Side-chain swaps in an antibody Fv modelled against HFN_0859

The target is HFN_0859, a UPF0763 protein from Helicobacter fennelliae, and the sequence used may be one domain of it. The site is a mostly helical surface with an adjoining loop, where hydrophobic side chains lie among charged ones.

Target sequence: MATTKSIKMSHFMQTNNIINASKISDSQMLLHLEKGSFDPHEMWFMKDDDENEYAVMPQNVLKKIISIIRNAHEEKVYLELSRDISQNTPIDFDDVMVVALERLESRRLPDGSLPQINTKAMVKELKKEYPNLFIDLNQYYFLQGLK

Starting Fv: VH: EVQLQQSGPELVQPGASVKISCKTSGYNFNFYFVHWVKQSHGKSLEWIGGIFPLFDLTSYKQSFKDKATLTVDKSSSTAYMELNSLTSEDSAVYYCATERLRYWGQGTLVTVSA VL: DILLTQSPAILSVSPGERVSFSCRASQSVSDFLHWFQQRINGSPRLLIEYASRLASGIPSRFSGSGSGTDFTLTINSVESEDIADYYCQQSYRSPHTFGSGTKLEIK

In silico complex, binder last:
Amino acid sequence: MATTKSIKMSHFMQTNNIINASKISDSQMLLHLEKGSFDPHEMWFMKDDDENEYAVMPQNVLKKIISIIRNAHEEKVYLELSRDISQNTPIDFDDVMVVALERLESRRLPDGSLPQINTKAMVKELKKEYPNLFIDLNQYYFLQGLK
Amino acid sequence: EVQLQQSGPELVQPGASVKISCKTSGYNFNFYFVHWVKQSHGKSLEWIGGIFPLFDLTSYKQSFKDKATLTVDKSSSTAYMELNSLTSEDSAVYYCATERLRYWGQGTLVTVSA
Amino acid sequence: DILLTQSPAILSVSPGERVSFSCRASQSVSDFLHWFQQRINGSPRLLIEYASRLASGIPSRFSGSGSGTDFTLTINSVESEDIADYYCQQSYRSPHTFGSGTKLEIK
Repeated sequence: MATTKSIKMSHFMQTNNIINASKISDSQMLLHLEKGSFDPHEMWFMKDDDENEYAVMPQNVLKKIISIIRNAHEEKVYLELSRDISQNTPIDFDDVMVVALERLESRRLPDGSLPQINTKAMVKELKKEYPNLFIDLNQYYFLQGLK
Repeated sequence: EVQLQQSGPELVQPGASVKISCKTSGYNFNFYFVHWVKQSHGKSLEWIGGIFPLFDLTSYKQSFKDKATLTVDKSSSTAYMELNSLTSEDSAVYYCATERLRYWGQGTLVTVSA
Repeated sequence: DILLTQSPAILSVSPGERVSFSCRASQSVSDFLHWFQQRINGSPRLLIEYASRLASGIPSRFSGSGSGTDFTLTINSVESEDIADYYCQQSYRSPHTFGSGTKLEIK
């Protein structure tokens, strides 16, 4: 309740771009601008007779928001992959990252986006497929004993 | 629309260095390798290496490790390859490519005069 | 390094014929095998990625098949614009490698 209502919207909430929508028929609504004239390049907030609230925005603004969200998601995946690799004692971090990034790239969907990625599971699979790229602590201690 | 625009042709002396640029647009530069590929006249394509801009992470074919240096400028979405100590064997067309080699630059001809 | 062997070096066919290009890897590359077209004086153009996925904007007469070590690119009905060199490329292991290419000629 309060958390969803309290999202910081200060730059959006300081606009006079308010539309009141009234139902004329099942298929028609009257839109009334509270102030000013319609600018199709801005975001508008609409309220109907039932107190439902809507955001109305140009399609290119929506595309920008989606792009920002996708970029944030992908950056997080890459940073988590980097963290998970470093935590698994790679012999050469850069060599493992190159292989991991190629493997991640193969997961991209046709639209170019990344699906949800379990980076810990990916690193586990990489250790099985490329065991020579990681330090095996049991093997390391064994070799130390053979000096 | 993804675009890769490479710098123009280079005519250089043996022993010199050259730096080829690859300006990109239309995709998120940080999240994809920029790969570099050599094509000598009448020969196949040869992968030189790649750079992942988010981490400045480079990978090189061993034979190019002392020949090529890959860098990026993230603020301008531009990748660079510097070739040093040029010989006639380095005369070739050099391509940049990104998104798993889906998009390619137009190529940069490097000619090392005898 | 994974060697990619393309055969034959030259394919010569008539317009409308079906043609197949072969690429053999010296060790398994799973499905990390990609096909490129390069017309004279042009940059390489991605045709098929991951053995069998048609790249965006590529005509449906192109198809790819195979996995592991043996891969095939097929043009179902060759057109005059398909005159080019064709390369396979693997991205399974560093360094990435290309095949020696197959030149397609139209009789």

All structures and binding effects described here, however plausible, are computed predictions and have not been measured. Residues are numbered sequentially along each chain, without an antibody numbering scheme. Each candidate carries swaps chosen by a script and is compared with the incumbent, the best design so far.

Candidate 1 changes heavy-chain phenylalanine 33 to glutamate and arginine 100 to serine. The modelled interface deteriorates sharply. In the incumbent, heavy-chain Phe33 in CDR-H1 rests against target Val98 and Leu101, while Arg100 in CDR-H3 forms a salt bridge with target Glu105. The candidate cannot be placed reliably. Putting an acid beside a hydrophobic patch and removing a complementary positive charge could both be costly.

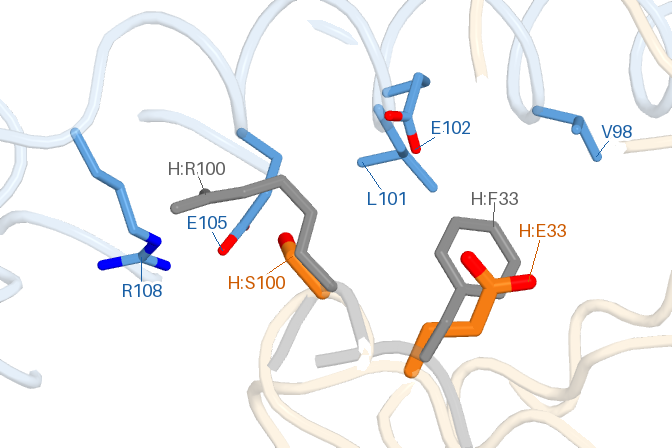
Heavy-chain arginine 100 to serine and phenylalanine 33 to glutamate, overlaid on the earlier pose near target Val98, Leu101 and Glu105, with old side chains gray, new ones orange and target residues blue. Dashes in these pictures mark polar contacts in a single prediction; the discussion ignores those that don't recur across predictions.

Candidate 2 swaps heavy-chain phenylalanine 33 to leucine, phenylalanine 52 to glutamate, leucine 54 to phenylalanine and phenylalanine 55 to leucine. A large deterioration of the modelled interface follows. The original CDR-H2 residues at 52, 54 and 55 gather around target Tyr78, extending to target Leu79, Met97 and Leu101. No dependable arrangement emerges for the candidate, perhaps because this nonpolar cluster is both reshaped and given a charge.

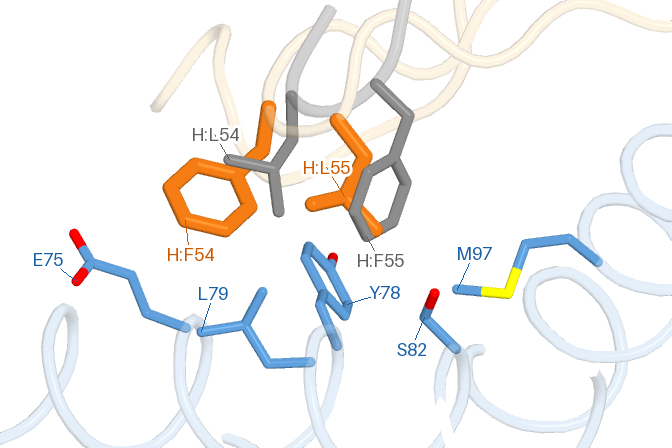
Heavy-chain phenylalanine 55 to leucine and leucine 54 to phenylalanine, beside target Tyr78, Leu79 and Met97.

Candidate 3 combines heavy-chain phenylalanine 31 to isoleucine and phenylalanine 33 to serine with light-chain tyrosine 50 to leucine and tyrosine 92 to tryptophan. The modelled interface deteriorates greatly. Heavy-chain Phe31 originally lies across target Asn71, Glu74, Glu75 and Tyr78. Light-chain Tyr50 meets target Ser106, and light-chain Tyr92 hydrogen-bonds to target Glu129. The new contacts are uncertain, but the loss of broad aromatic surfaces from CDR-H1 may contribute.

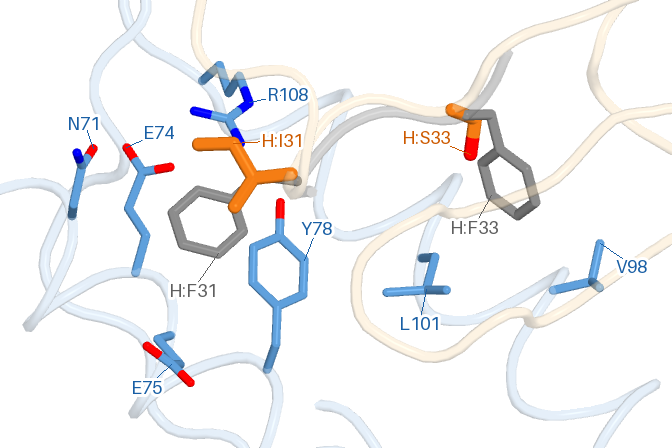
Heavy-chain phenylalanine 31 to isoleucine and phenylalanine 33 to serine, overlaid on the earlier pose near target Glu74, Tyr78, Val98 and Leu101.

Candidate 4 changes heavy-chain phenylalanine 33 to leucine and leucine 57 to proline, and the modelled interface deteriorates. Leu57 in CDR-H2 covers target Asp94, Met97 and Val98 in the incumbent, whereas the candidate finds no convincing position. Proline restricts the backbone and may distort the loop, although the accompanying swap could matter as much.

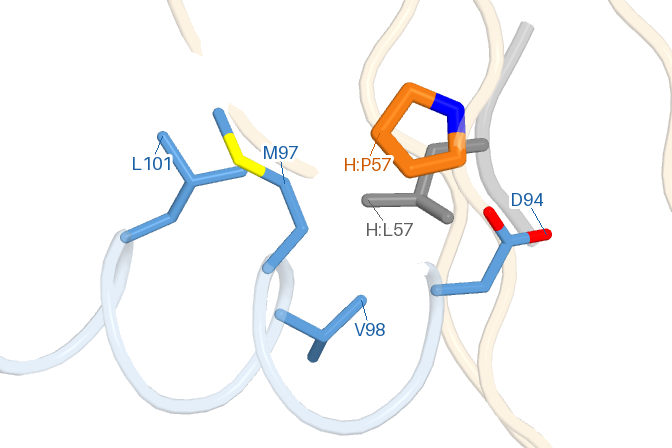
Heavy-chain leucine 57 to proline, with target Asp94, Met97 and Val98.

Candidate 5 swaps light-chain phenylalanine 32 to tyrosine and arginine 53 to histidine. The modelled interface improves, and both swaps are carried forward. In CDR-L1, Phe32 lies against target Arg103 and Ser106; tyrosine keeps the Arg103 contact and adds a hydrogen bond to it. In CDR-L2, Arg53 only grazes target Ser106, and histidine has no persistent partner. Elsewhere, light-chain His96 gains a hydrogen bond to target Glu102. The added hydroxyl plausibly suits this polar edge, but its effect is not isolated.

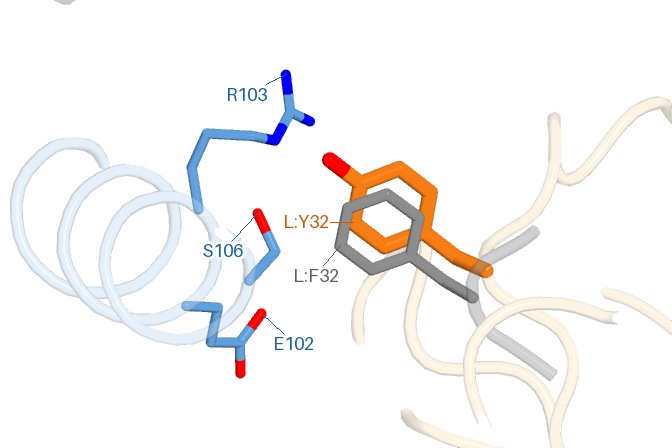
Light-chain phenylalanine 32 to tyrosine, with target Glu102, Arg103 and Ser106.

Candidate 6 changes heavy-chain asparagine 28 to lysine, tyrosine 32 to isoleucine and leucine 57 to tyrosine, plus light-chain tyrosine 32 to isoleucine. Against the new incumbent, the modelled interface deteriorates. The Fv sits differently: heavy-chain residue 28 trades a hydrogen bond with target Asn71 for contact with Leu101, and heavy-chain residue 32 moves from target Arg108 and Gly112 to Asp94 and Met97. Heavy-chain Tyr57 makes no lasting contact, while light-chain residue 32 leaves target Arg103 for Ile91. Isoleucine cannot reproduce the tyrosines' hydrogen bonds, which may help orient the Fv.

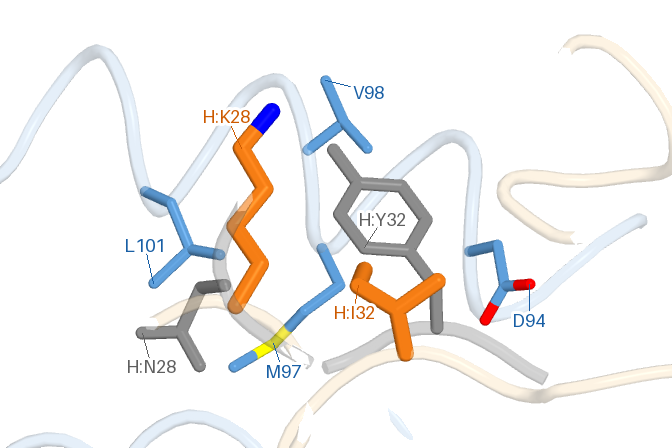
Heavy-chain tyrosine 32 to isoleucine and asparagine 28 to lysine, with the old binder overlaid on the new pose near target Asp94, Met97 and Leu101.

Candidate 7 joins heavy-chain leucine 57 to valine with light-chain tyrosine 50 to arginine, serine 91 to glutamine and histidine 96 to glutamine. The modelled interface improves, so all four swaps enter the incumbent. Heavy-chain Val57 retains target Asp94 and Val98 but gives up Met97. Light-chain residue 50 exchanges contact with target Ser106 for a hydrogen bond to the backbone of target Arg108. In CDR-L3, where Ser91 merely brushes target Glu102, the longer Gln91 hydrogen-bonds to target Glu105 and touches Ser106. Light-chain residue 96 loses its bond to target Glu102 and only skims Glu105.

Heavy-chain Phe33 and His35 also settle against target Glu105, with His35 gaining a hydrogen bond as the Phe33 backbone loses one. Closer enclosure of this glutamate may outweigh the losses, which include heavy-chain Tyr32's bond to target Gly112 and heavy-chain Ser59's contact with target Val98.

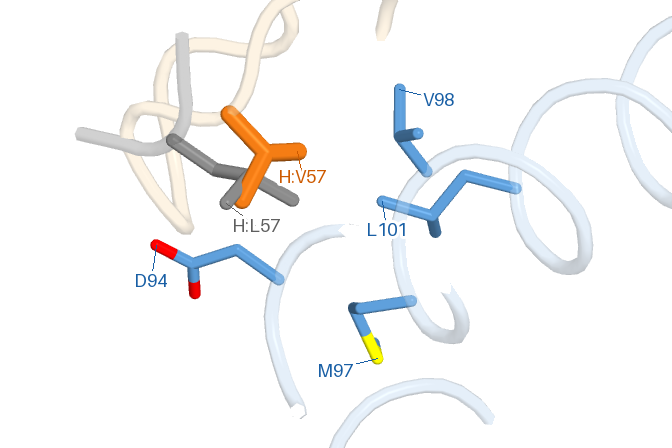
Heavy-chain leucine 57 to valine, with target Asp94, Met97 and Val98.

Candidate 8 swaps heavy-chain leucine 54 to valine, valine 57 to alanine and serine 59 to tyrosine, with light-chain glutamine 96 to histidine. The modelled interface deteriorates severely, and the Fv has no reliable placement. Shorter side chains may cover target Tyr78 and Val98 less well, while tyrosine may crowd the spot where heavy-chain Ser59 now hydrogen-bonds to target Glu102.

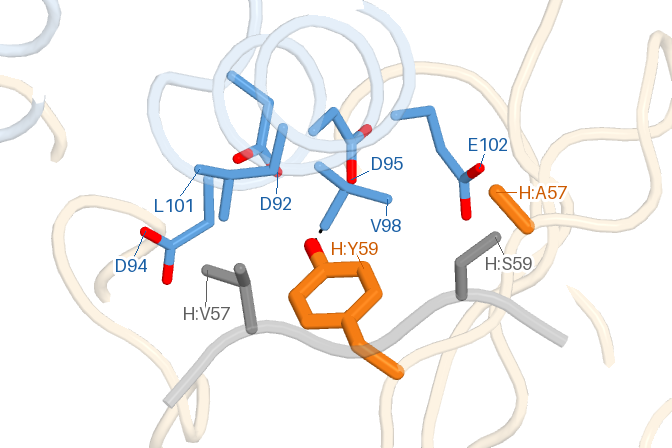
Heavy-chain serine 59 to tyrosine and valine 57 to alanine, near target Asp94, Val98 and Glu102.

Candidate 9 pairs heavy-chain tyrosine 32 to glutamine with light-chain serine 94 to methionine. The result is a steep deterioration of the modelled interface. In the incumbent, the tyrosine leans on target Arg108 and the serine hydrogen-bonds to target Glu102. Replacement contacts cannot be assigned, but glutamine offers no ring to the arginine and methionine no donor to the glutamate, so either could be responsible.

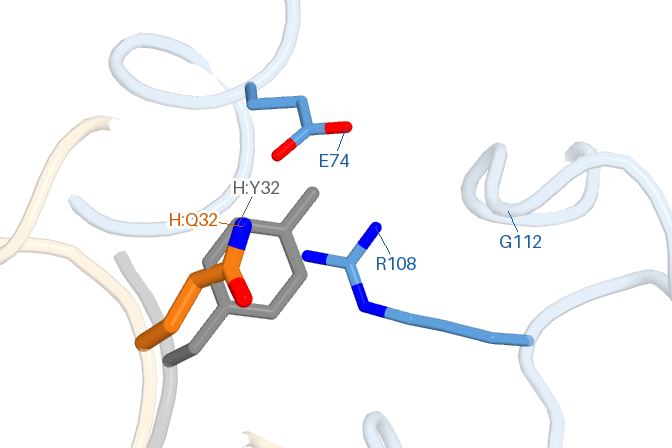
Heavy-chain tyrosine 32 to glutamine, overlaid on the earlier pose near target Glu74, Arg108 and Gly112.

Candidate 10 changes heavy-chain phenylalanine 31 to lysine and arginine 100 to leucine. The modelled interface deteriorates sharply. Lysine forms a salt bridge with target Glu75 and still meets Tyr78, but loses target Asn71 and Glu74. Arginine hydrogen-bonds to the target backbone at Glu105, Ser106 and Arg108, a stretch that leucine scarcely reaches. Heavy-chain Phe55 also loses target Ser82, and light-chain Gln91 loses target Ser106. The new charge pair apparently cannot repay these losses.

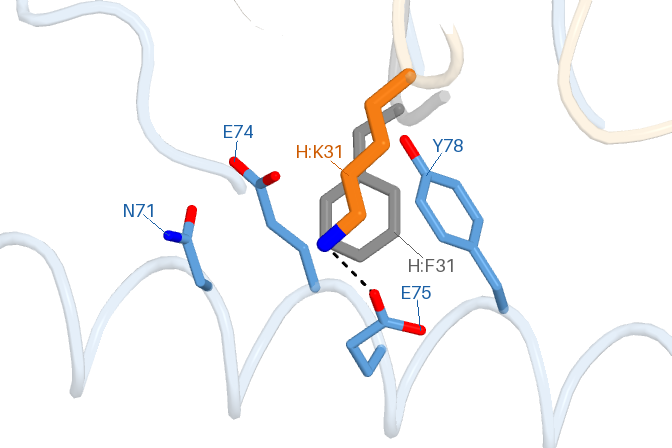
Heavy-chain phenylalanine 31 to lysine, with target Asn71, Glu74, Glu75 and Tyr78.

Candidate 11 swaps heavy-chain phenylalanine 33 to tyrosine and phenylalanine 55 to glutamine, and light-chain arginine 50 to tyrosine and serine 94 to tyrosine. The modelled interface deteriorates greatly, leaving no trustworthy geometry. Both phenylalanines adjoin target Leu101 in the incumbent, so added polarity may be unwelcome there. The light-chain swaps also put hydrogen bonds to target Arg108 and Glu102 at risk.

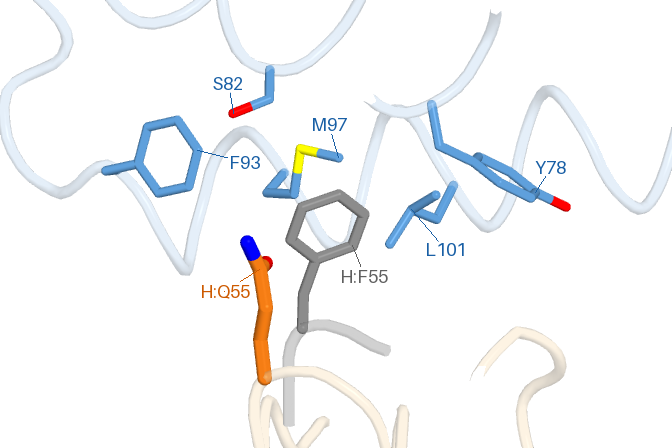
Heavy-chain phenylalanine 55 to glutamine, overlaid on the earlier pose near target Tyr78, Ser82, Met97 and Leu101.

Candidate 12 changes heavy-chain phenylalanine 31 to tyrosine, arginine 100 to glutamine and arginine 102 to glutamine, with light-chain glutamine 91 to glycine. Deterioration of the modelled interface is large. Heavy-chain Arg102 only brushes target Pro110, whereas heavy-chain Arg100 and light-chain Gln91 both engage target Glu105. Disruption there is a possible cause, but with the candidate's position unresolved, the extra hydroxyl at heavy-chain position 31 cannot be cleared.

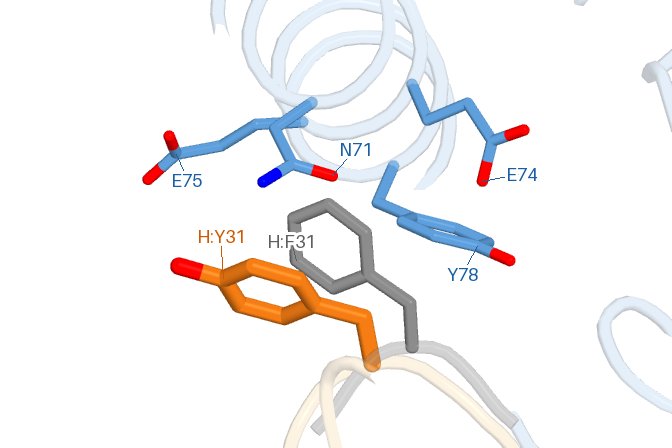
Heavy-chain phenylalanine 31 to tyrosine, overlaid on the earlier pose near target Asn71, Glu74, Glu75 and Tyr78.

Candidate 13 swaps heavy-chain phenylalanine 31 to isoleucine, phenylalanine 52 to isoleucine, phenylalanine 55 to tyrosine and serine 59 to asparagine. The modelled interface deteriorates severely. All these phenylalanines border target Tyr78 in the incumbent. No credible complex emerges, which suggests that broadly similar chemistry may not preserve the fit around that ring.

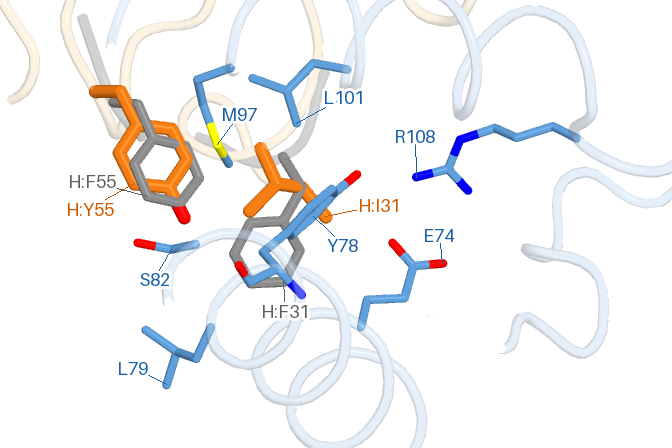
Heavy-chain phenylalanine 55 to tyrosine and phenylalanine 31 to isoleucine, overlaid on the earlier pose near target Glu74, Tyr78 and Met97.

Candidate 14 changes heavy-chain arginine 100 to glutamine and light-chain glutamine 91 to serine, and the modelled interface deteriorates. Heavy-chain Gln100 still lies against target Glu105 and Arg108 and bonds to the former, but loses the hydrogen bonds to the target backbone at Ser106 and Arg108. Light-chain Ser91 loses target Glu105 and only grazes Ser106. Light-chain Arg50 and Ser94 lose their hydrogen bonds too, and heavy-chain His35 no longer presses against target Glu105, suggesting an interdependent network.

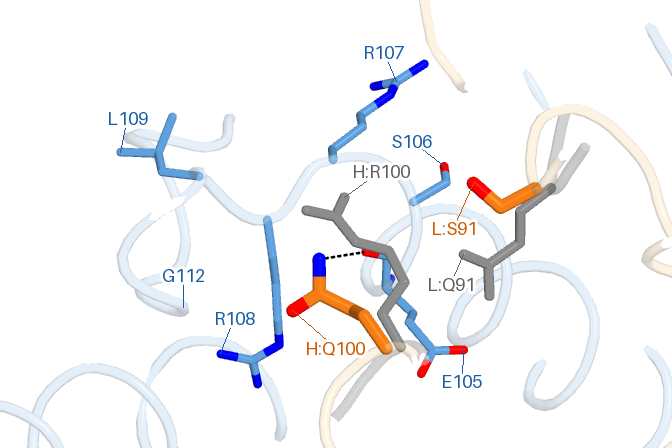
Heavy-chain arginine 100 to glutamine and light-chain glutamine 91 to serine, with target Glu105, Ser106 and Arg108.

Candidate 7 is the best design overall. It differs from the start by heavy-chain Val57 and light-chain Tyr32, Arg50, His53, Gln91 and Gln96. Its modelled interface is greatly improved over the starting one and is predicted with moderate confidence. Here light-chain Tyr32 hydrogen-bonds to target Arg107 instead of Arg103, and light-chain Glu49 and His53 meet target Pro110.

Final Fv: VH: EVQLQQSGPELVQPGASVKISCKTSGYNFNFYFVHWVKQSHGKSLEWIGGIFPLFDVTSYKQSFKDKATLTVDKSSSTAYMELNSLTSEDSAVYYCATERLRYWGQGTLVTVSA VL: DILLTQSPAILSVSPGERVSFSCRASQSVSDYLHWFQQRINGSPRLLIERASHLASGIPSRFSGSGSGTDFTLTINSVESEDIADYYCQQQYRSPQTFGSGTKLEIK

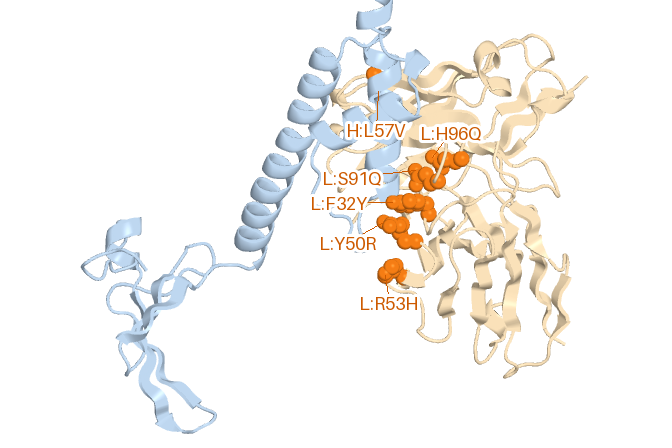
The whole final complex, with the target pale blue, the binder pale orange and side chains that differ from the start as orange spheres.

The predictions favor a hydrophobic cluster beside a hydrogen-bonding network. Heavy-chain phenylalanines 31, 33, 52 and 55, with aliphatic Leu54 and Val57, cover target Tyr78, Met97, Val98 and Leu101. Long hydrogen-bond donors, namely heavy-chain Arg100 and light-chain Arg50 and Gln91, join heavy-chain His35 in engaging target Glu105 and the nearby backbone. Small hydroxyl residues, heavy-chain Ser59 and light-chain Ser94, suit target Glu102, and tyrosine at position 32 of each chain suits the target's arginines. The predictions disfavor candidates that shrink the phenylalanines, make them polar or charged, or remove those donors. Because every candidate carries several swaps, these preferences are firmer for groups of residues than for any single position.